Scientist: What surface does the binder cover on this target, a GIY-YIG nuclease family protein from Gammaproteobacteria? Here are the sequences.

Target, possibly one domain of the protein: MTRRKANQYFHVYILVSQSAESVVKVGKANNLSRTRSLARMGYAGRHDWSHIASFPMNSNHEALALESLVIAKLSNQGYKLPRMSWTNLINGKPSYADECFSCSAEHAITVANEMASLIEQHI

Starting binder: MSEKKIYKREIKEVDVYDKNGNFLKRVRAEIDVISTSEEIANELFDAIIKLASIVGEPVRFEVTLSDDGDIDIRRLK

Structure prediction before any mutation:
Amino acid sequence: MTRRKANQYFHVYILVSQSAESVVKVGKANNLSRTRSLARMGYAGRHDWSHIASFPMNSNHEALALESLVIAKLSNQGYKLPRMSWTNLINGKPSYADECFSCSAEHAITVANEMASLIEQHI
Amino acid sequence: MSEKKIYKREIKEVDVYDKNGNFLKRVRAEIDVISTSEEIANELFDAIIKLASIVGEPVRFEVTLSDDGDIDIRRLK
Repeated sequence: MTRRKANQYFHVYILVSQSAESVVKVGKANNLSRTRSLARMGYAGRHDWSHIASFPMNSNHEALALESLVIAKLSNQGYKLPRMSWTNLINGKPSYADECFSCSAEHAITVANEMASLIEQHI
Repeated sequence: MSEKKIYKREIKEVDVYDKNGNFLKRVRAEIDVISTSEEIANELFDAIIKLASIVGEPVRFEVTLSDDGDIDIRRLK
């Protein structure tokens, strides 16, 4: 039973904001502190980001591939939200959000599982 | 309804790294994308470049976005 190891810090994550319109964010990071930072910053004008799912990958390149495939599929399904401008409440600077989707968190998780399987088939 | 598909082909030099992040070599990847928009095609290219880096040898990939919205990846010989 060989396996290995421990590149457990390469994750694709799914966050959800449950304001009046549910919004999903897909991203890559290693920890829950990113979720709390995004909520404190007011990412995309929202303060209620919750970490819903994490997809650990064996390498940075696998995590980036998974992120890109999920974004591509959700975008093709018509869920990608337009680029949003927002003000970072921690530093007061304007910023943009490009990785937000109007689908449910459950759908985003389904797509992420599908794309992870697709990656596995080709490596 | 007939799909307005975009066909794009790129040939990329792709860096290959080991699991510790050390550079190993550079390989040629030929990538054909059939997609519904430029933006989606760019995301598919980014994904496949990363897959090519993992494969670690010269590759040709064809990536098709089907009418049903499925992503099909085919590694050609």

Colleague: Mostly helices. The binder's first helix lies along the target from H61 to N76, and its fourth strand reaches the target's K73, L118 and H122. None of these binders has been made or assayed, so structures and outcomes alike are computed.

Scientist: The first step combines D46→T, L65→H and G69→Y. What happens?

Colleague: The variant scores far below the start. In the starting binder, D46 on the helix grazes the target's S68, L65 on the third strand rests against the target's N76, and G69 on the fourth strand lies near the target's K73 and N76. After the swaps, no reliable bound arrangement emerges. Tyrosine may be too bulky for a glycine's place, but the effects cannot be separated.

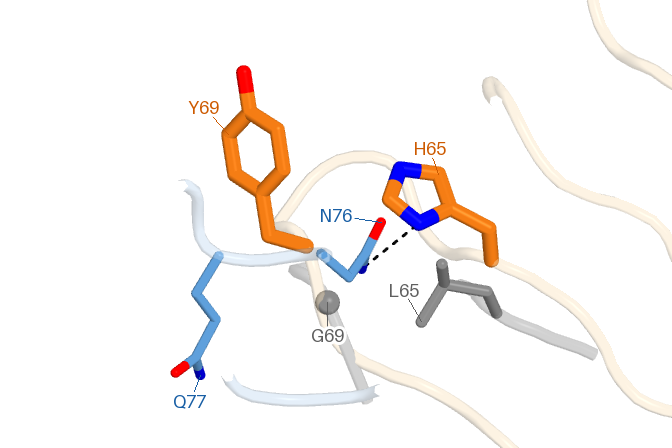
Binder swaps G69→Y and L65→H near the target's N76 and Q77, with old side chains gray, new ones orange and target residues blue. The close-ups each come from a single predicted structure, whose polar contacts are dashed; a bond that most other predictions lack is treated as absent in the text.

Scientist: What about E39→D, D70→E and I73→W?

Colleague: Together they are expected to hurt badly. The binder's E39, on the helix, and D70, on the fourth strand, form salt bridges with the target's K80 and K73, respectively. Binder I73, on that same strand, sits against the target's L118 and H122 and hydrogen-bonds to H122 through its backbone. The variant cannot be placed with confidence. The acids keep their charge but change their reach, and tryptophan needs much more room, so any of them could be responsible.

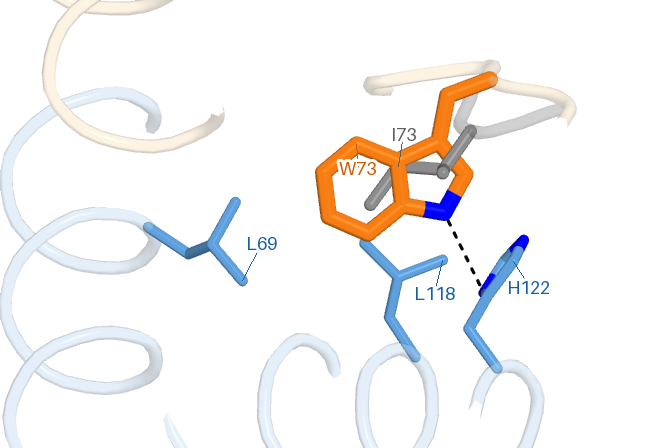
Binder swap I73→W with the target's L69, L118 and H122.

Scientist: And I40→V alone?

Colleague: That gives a poorer predicted binder. On the binder's helix, valine meets the target's S75 and N76 just as isoleucine does, so the contacts don't explain the drop. Being a carbon smaller, it may cover them less fully.

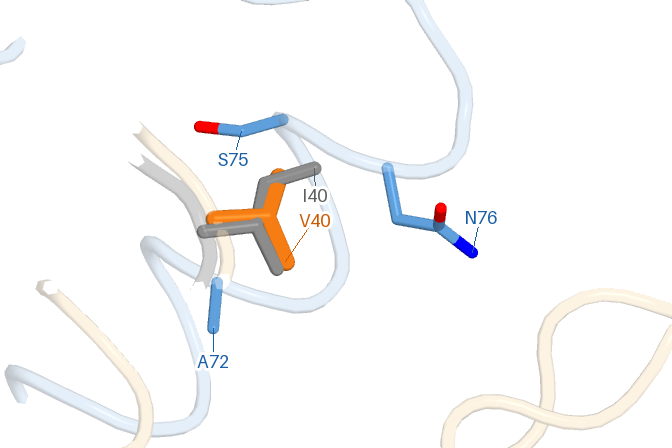
Binder swap I40→V with the target's A72, S75 and N76.

Scientist: How does K50→M fare?

Colleague: The modelled interface deteriorates sharply. K50, farther along the binder's helix, lies against the target's H61, L64 and A65, whereas the methionine version has no dependable fit. Methionine is also long and flexible but lacks a polar tip, which suggests that greasy bulk is not enough here.

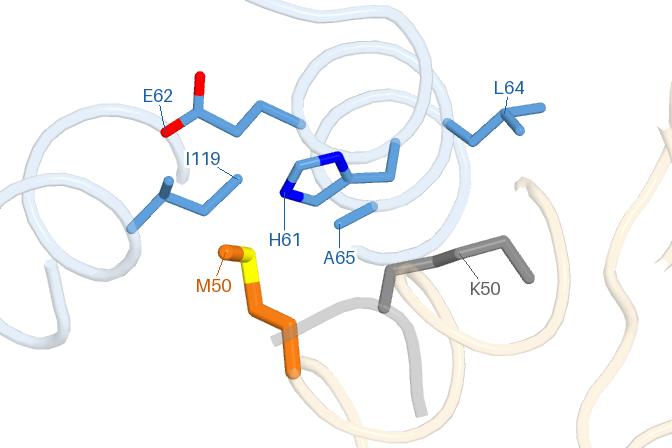
Binder swap K50→M with the target's H61, E62, L64, A65 and I119.

Scientist: Next come E43→D, K50→E and I73→P.

Colleague: That set scores far below the running best, which is still the start. E43 on the binder's helix normally leans on the target's I71 and A72, but now the whole docking is uncertain. Aspartate shortens that side chain, glutamate reverses the charge beside the target's H61, and proline removes a backbone NH from the strand beside the target's H122. Each is a plausible cause.

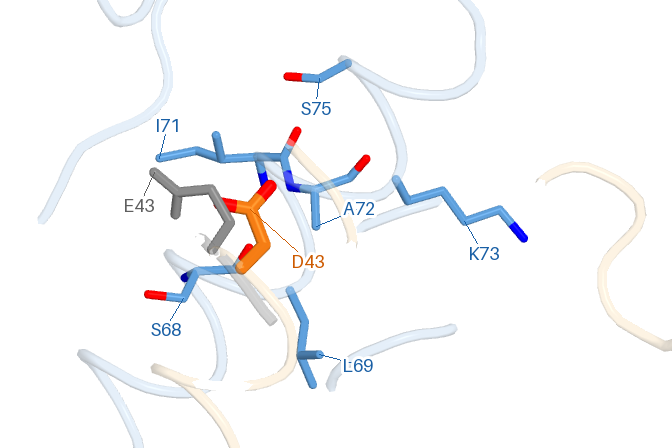
Binder swap E43→D, with the variant laid onto the earlier design's pose, beside the target's S68, L69, I71, A72, K73 and S75.

Scientist: What do E43→P, A47→V and I73→K do?

Colleague: They make a much poorer predicted binder, with no trustworthy placement. The binder's A47 originally nestles against the target's L69, and valine adds bulk there. Proline tends to disrupt a helix, and lysine brings charge to the spot beside the target's hydrophobic L118. This step cannot tell those effects apart.

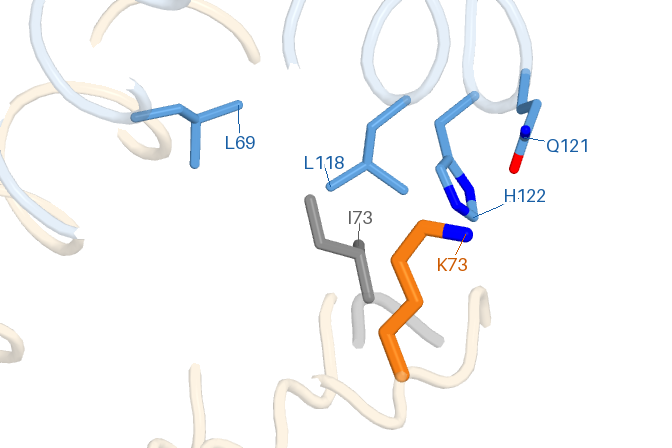
Binder swap I73→K, with the variant laid onto the earlier design's pose, beside the target's L69, L118, Q121 and H122.

Scientist: Suppose E43→D is the only swap.

Colleague: It is expected to hurt. Glutamate lies across the target's I71 and A72, while aspartate only brushes A72. Elsewhere, binder T36 loses its hydrogen bond to target N76, binder E39 loses its salt bridge to target K80, and binder K50 comes away from target H61. Glutamate's extra methylene probably supplies packing that helps seat the helix, which charge alone cannot do.

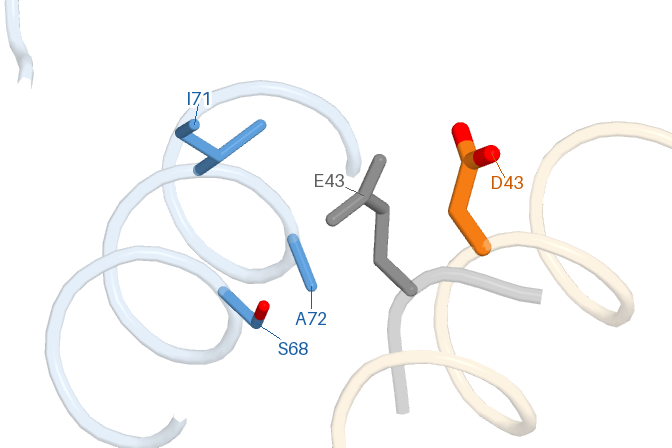
Binder swap E43→D with the target's S68, I71 and A72.

Scientist: And E43→D together with T36→A and I73→A?

Colleague: The modelled interface deteriorates severely, leaving no clear binding position. Alanine at the binder's loop position 36 has no hydroxyl to offer the target's N76, and at 73 it has little to lay against the target's L118 and H122. Since the drop exceeds that of E43→D alone, one or both alanines probably add to it.

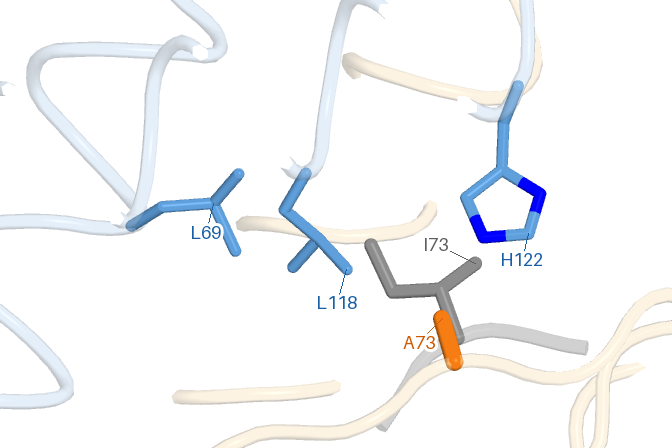
Binder swap I73→A with the target's L69, L118 and H122.

Scientist: How about A47→V by itself?

Colleague: It scores far below the running best. Alanine fits against the target's L69, but with valine the complex is no longer convincing. The helices probably approach too closely for a branched side chain, and valine is also less comfortable in a helix. This swap could have been enough to sink the earlier set that contained it.

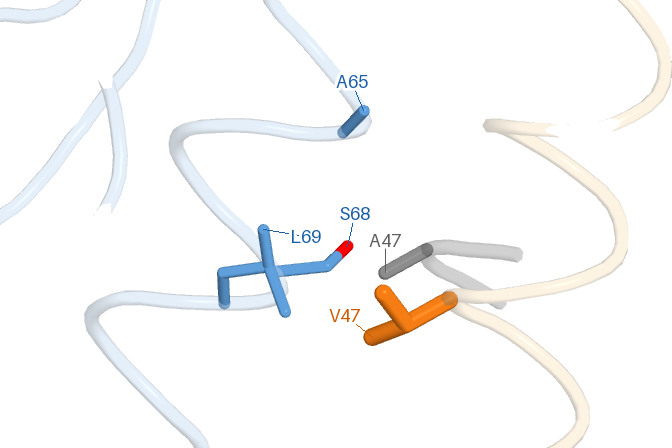
Binder swap A47→V with the target's A65, S68 and L69.

Scientist: Then D46→N, A47→F and I73→L?

Colleague: The result is a far poorer predicted binder, again without a credible docking. Asparagine removes a charge near the target's S68, and leucine reshapes the side chain facing the target's L118 and H122. Given the valine result, I suspect the large ring beside the target's L69, though it is not isolated here.

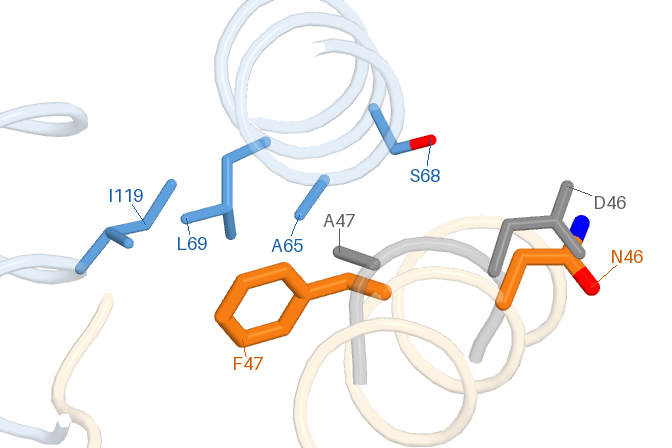
Binder swaps A47→F and D46→N with the target's A65, S68, L69 and I119.

Scientist: What does K50→V give?

Colleague: It is expected to hurt a great deal. Lysine stretches across the target's H61, L64 and A65, while the valine variant finds no secure seat. Valine is short and branched and, like methionine, has no polar end, which may be their shared problem.

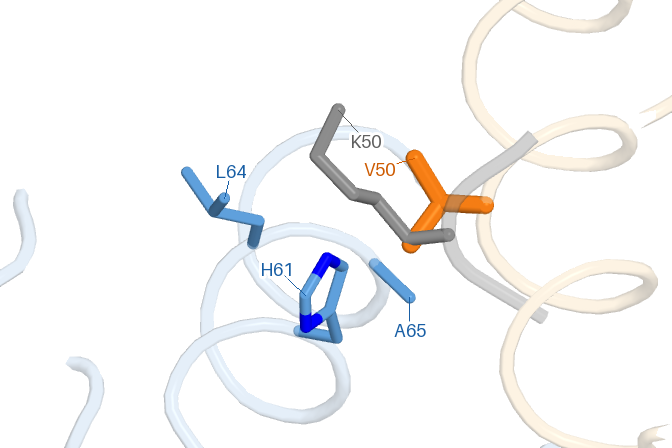
Binder swap K50→V with the target's H61, L64 and A65.

Scientist: And K50→Q?

Colleague: The modelled interface improves greatly, and this becomes the running best. Glutamine keeps the packing on the target's H61, L64 and A65 and adds a hydrogen bond to H61. That apparently outweighs the loss of contact between binder Y17 and target H61, and between binder L51 and target A65. A neutral amide on a flexible stem seems to suit this partly polar patch better than lysine's charge or a nonpolar side chain.

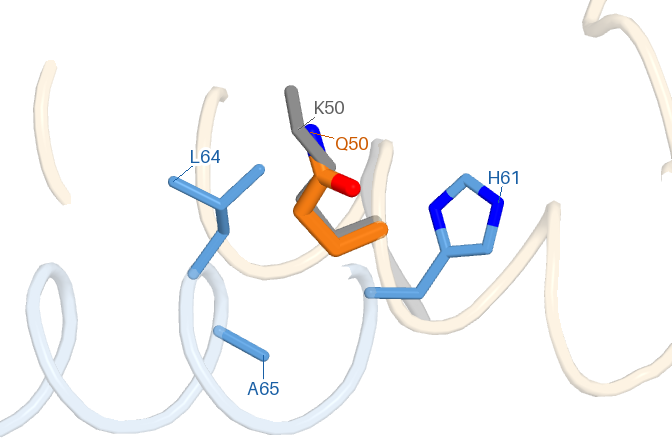
Binder swap K50→Q with the target's H61, L64 and A65.

Scientist: With Q50 in place, what does S35→A do?

Colleague: It scores about level with the running best and is not kept. Position 35 is on the binder's second strand, and neither serine nor alanine makes lasting contact with the target.

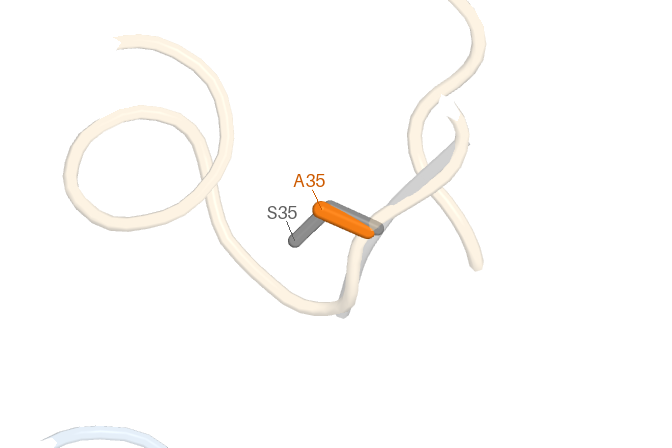
Binder swap S35→A, with no target residue near enough to draw.

Scientist: What about D46→N, S53→A and K77→Q?

Colleague: That is a better predicted binder, and all three swaps are carried forward. The binder's N46 skims the target's S68 as aspartate did, and A53 on the helix meets the target's H61 as serine did. Position 77, at the binder's end, stays clear of the target either way. Binder Y17, on the first strand, gains a backbone hydrogen bond to target H61, while binder A47 loses a contact with target A65. Alanine may steady the helix, but no single swap can take the credit.

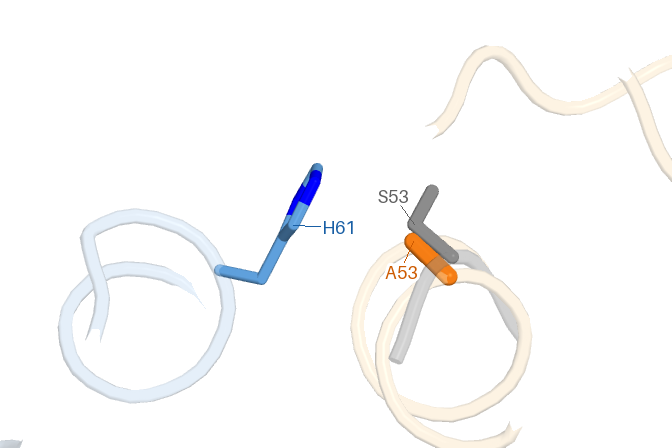
Binder swap S53→A with the target's H61.

Scientist: How does A47→I fare on that design?

Colleague: It scores far below the running best. Alanine's fit against the target's L69 gives way to an uncertain placement. Valine, phenylalanine and isoleucine all enlarge this side chain, and every variant carrying one fares much worse, so lack of room is the likeliest reading.

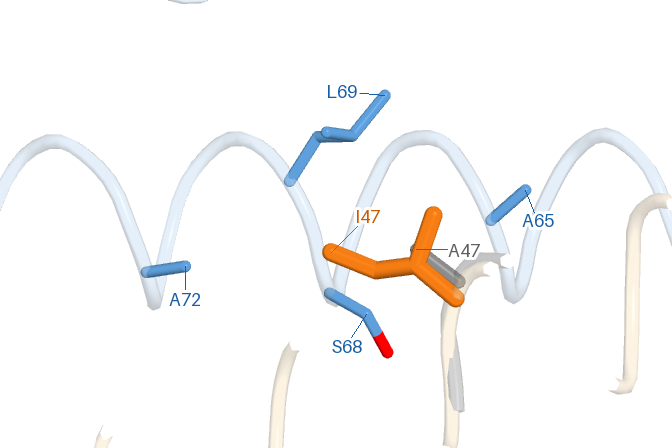
Binder swap A47→I with the target's A65, S68, L69 and A72.

Scientist: And Q50→H, R60→V and L65→V?

Colleague: The modelled interface deteriorates. Histidine preserves glutamine's hydrogen bond to the target's H61 and its packing on H61, L64 and A65. On the binder's third strand, position 60 has no persistent target contact before or after, and V65 only grazes the target's N76, which leucine rested on. Binder L51 regains target A65, but backbone hydrogen bonds disappear between binder Y17 and target H61, and between binder G69 and target K73. Those losses and the shorter valine may explain the drop, so histidine cannot be singled out.

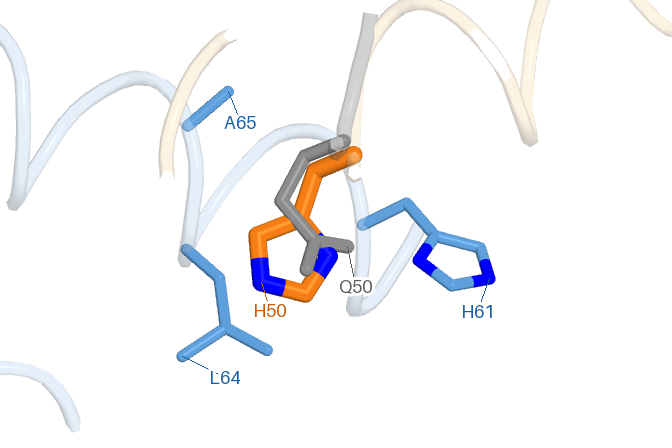
Binder swap Q50→H with the target's H61, L64 and A65.

Scientist: What does D72→E change?

Colleague: It is expected to make little difference, so the running best stays. Although position 72 lies between interface residues on the binder's fourth strand, neither acid holds a contact with the target.

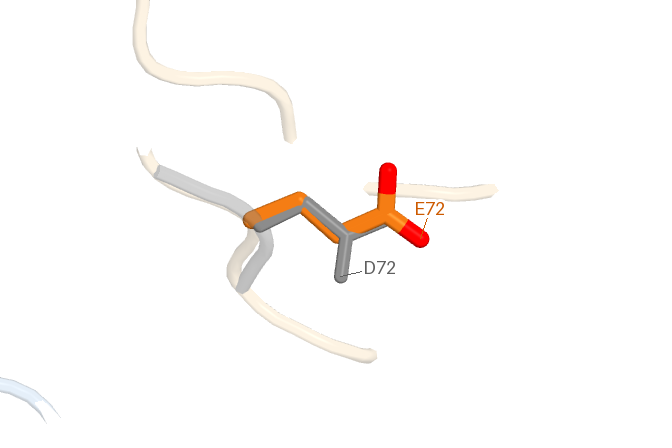
Binder swap D72→E, with no target residue close enough to show.

Scientist: Which design comes out best overall?

Colleague: The one carrying D46→N, K50→Q, S53→A and K77→Q. It is a far better predicted binder than the start, and its interface is modelled with confidence.

Its sequence is: MSEKKIYKREIKEVDVYDKNGNFLKRVRAEIDVISTSEEIANELFNAIIQLAAIVGEPVRFEVTLSDDGDIDIRRLQ

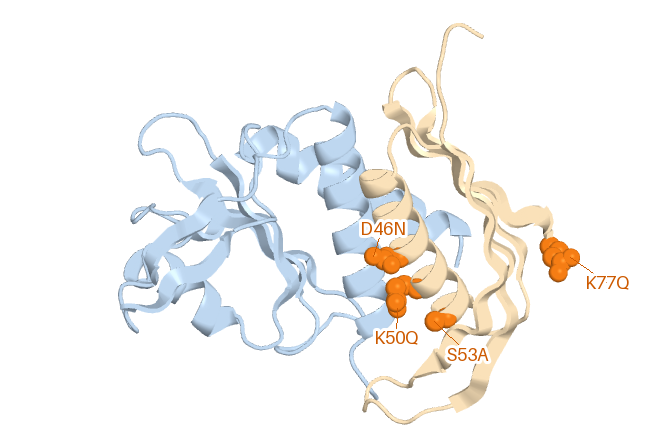
The whole final complex, with the target pale blue, the binder pale orange and side chains that differ from the start as orange spheres.

Scientist: So what does this target want from a binder?

Colleague: The predictions favor a closely fitted helix. The clearest preferences are glutamine at binder position 50, hydrogen-bonding to the target's H61, and a small alanine at 47 against the target's L69. They also favor glutamate's full length at 43, over the target's I71 and A72, and isoleucine at 40, by the target's S75 and N76. N46, A53 and Q77 in the binder are favored only as a group.

Other positions carry the modelled interface but are never varied alone. The binder's hydrophobic L44, L51 and I54 meet the target's A72, I119 and I123, respectively, while its L65 covers target N76 and its I71 and I73 cover target L118. The binder's acidic E39 and D70 pair with the target's K80 and K73, and its Y17, G69 and I73 make backbone hydrogen bonds. Every set that replaces I73 fares much worse, so keeping it is prudent. Above all, the predictions argue against added bulk at binder position 47, a nonpolar side chain at 50, and shorter ones at 40 and 43.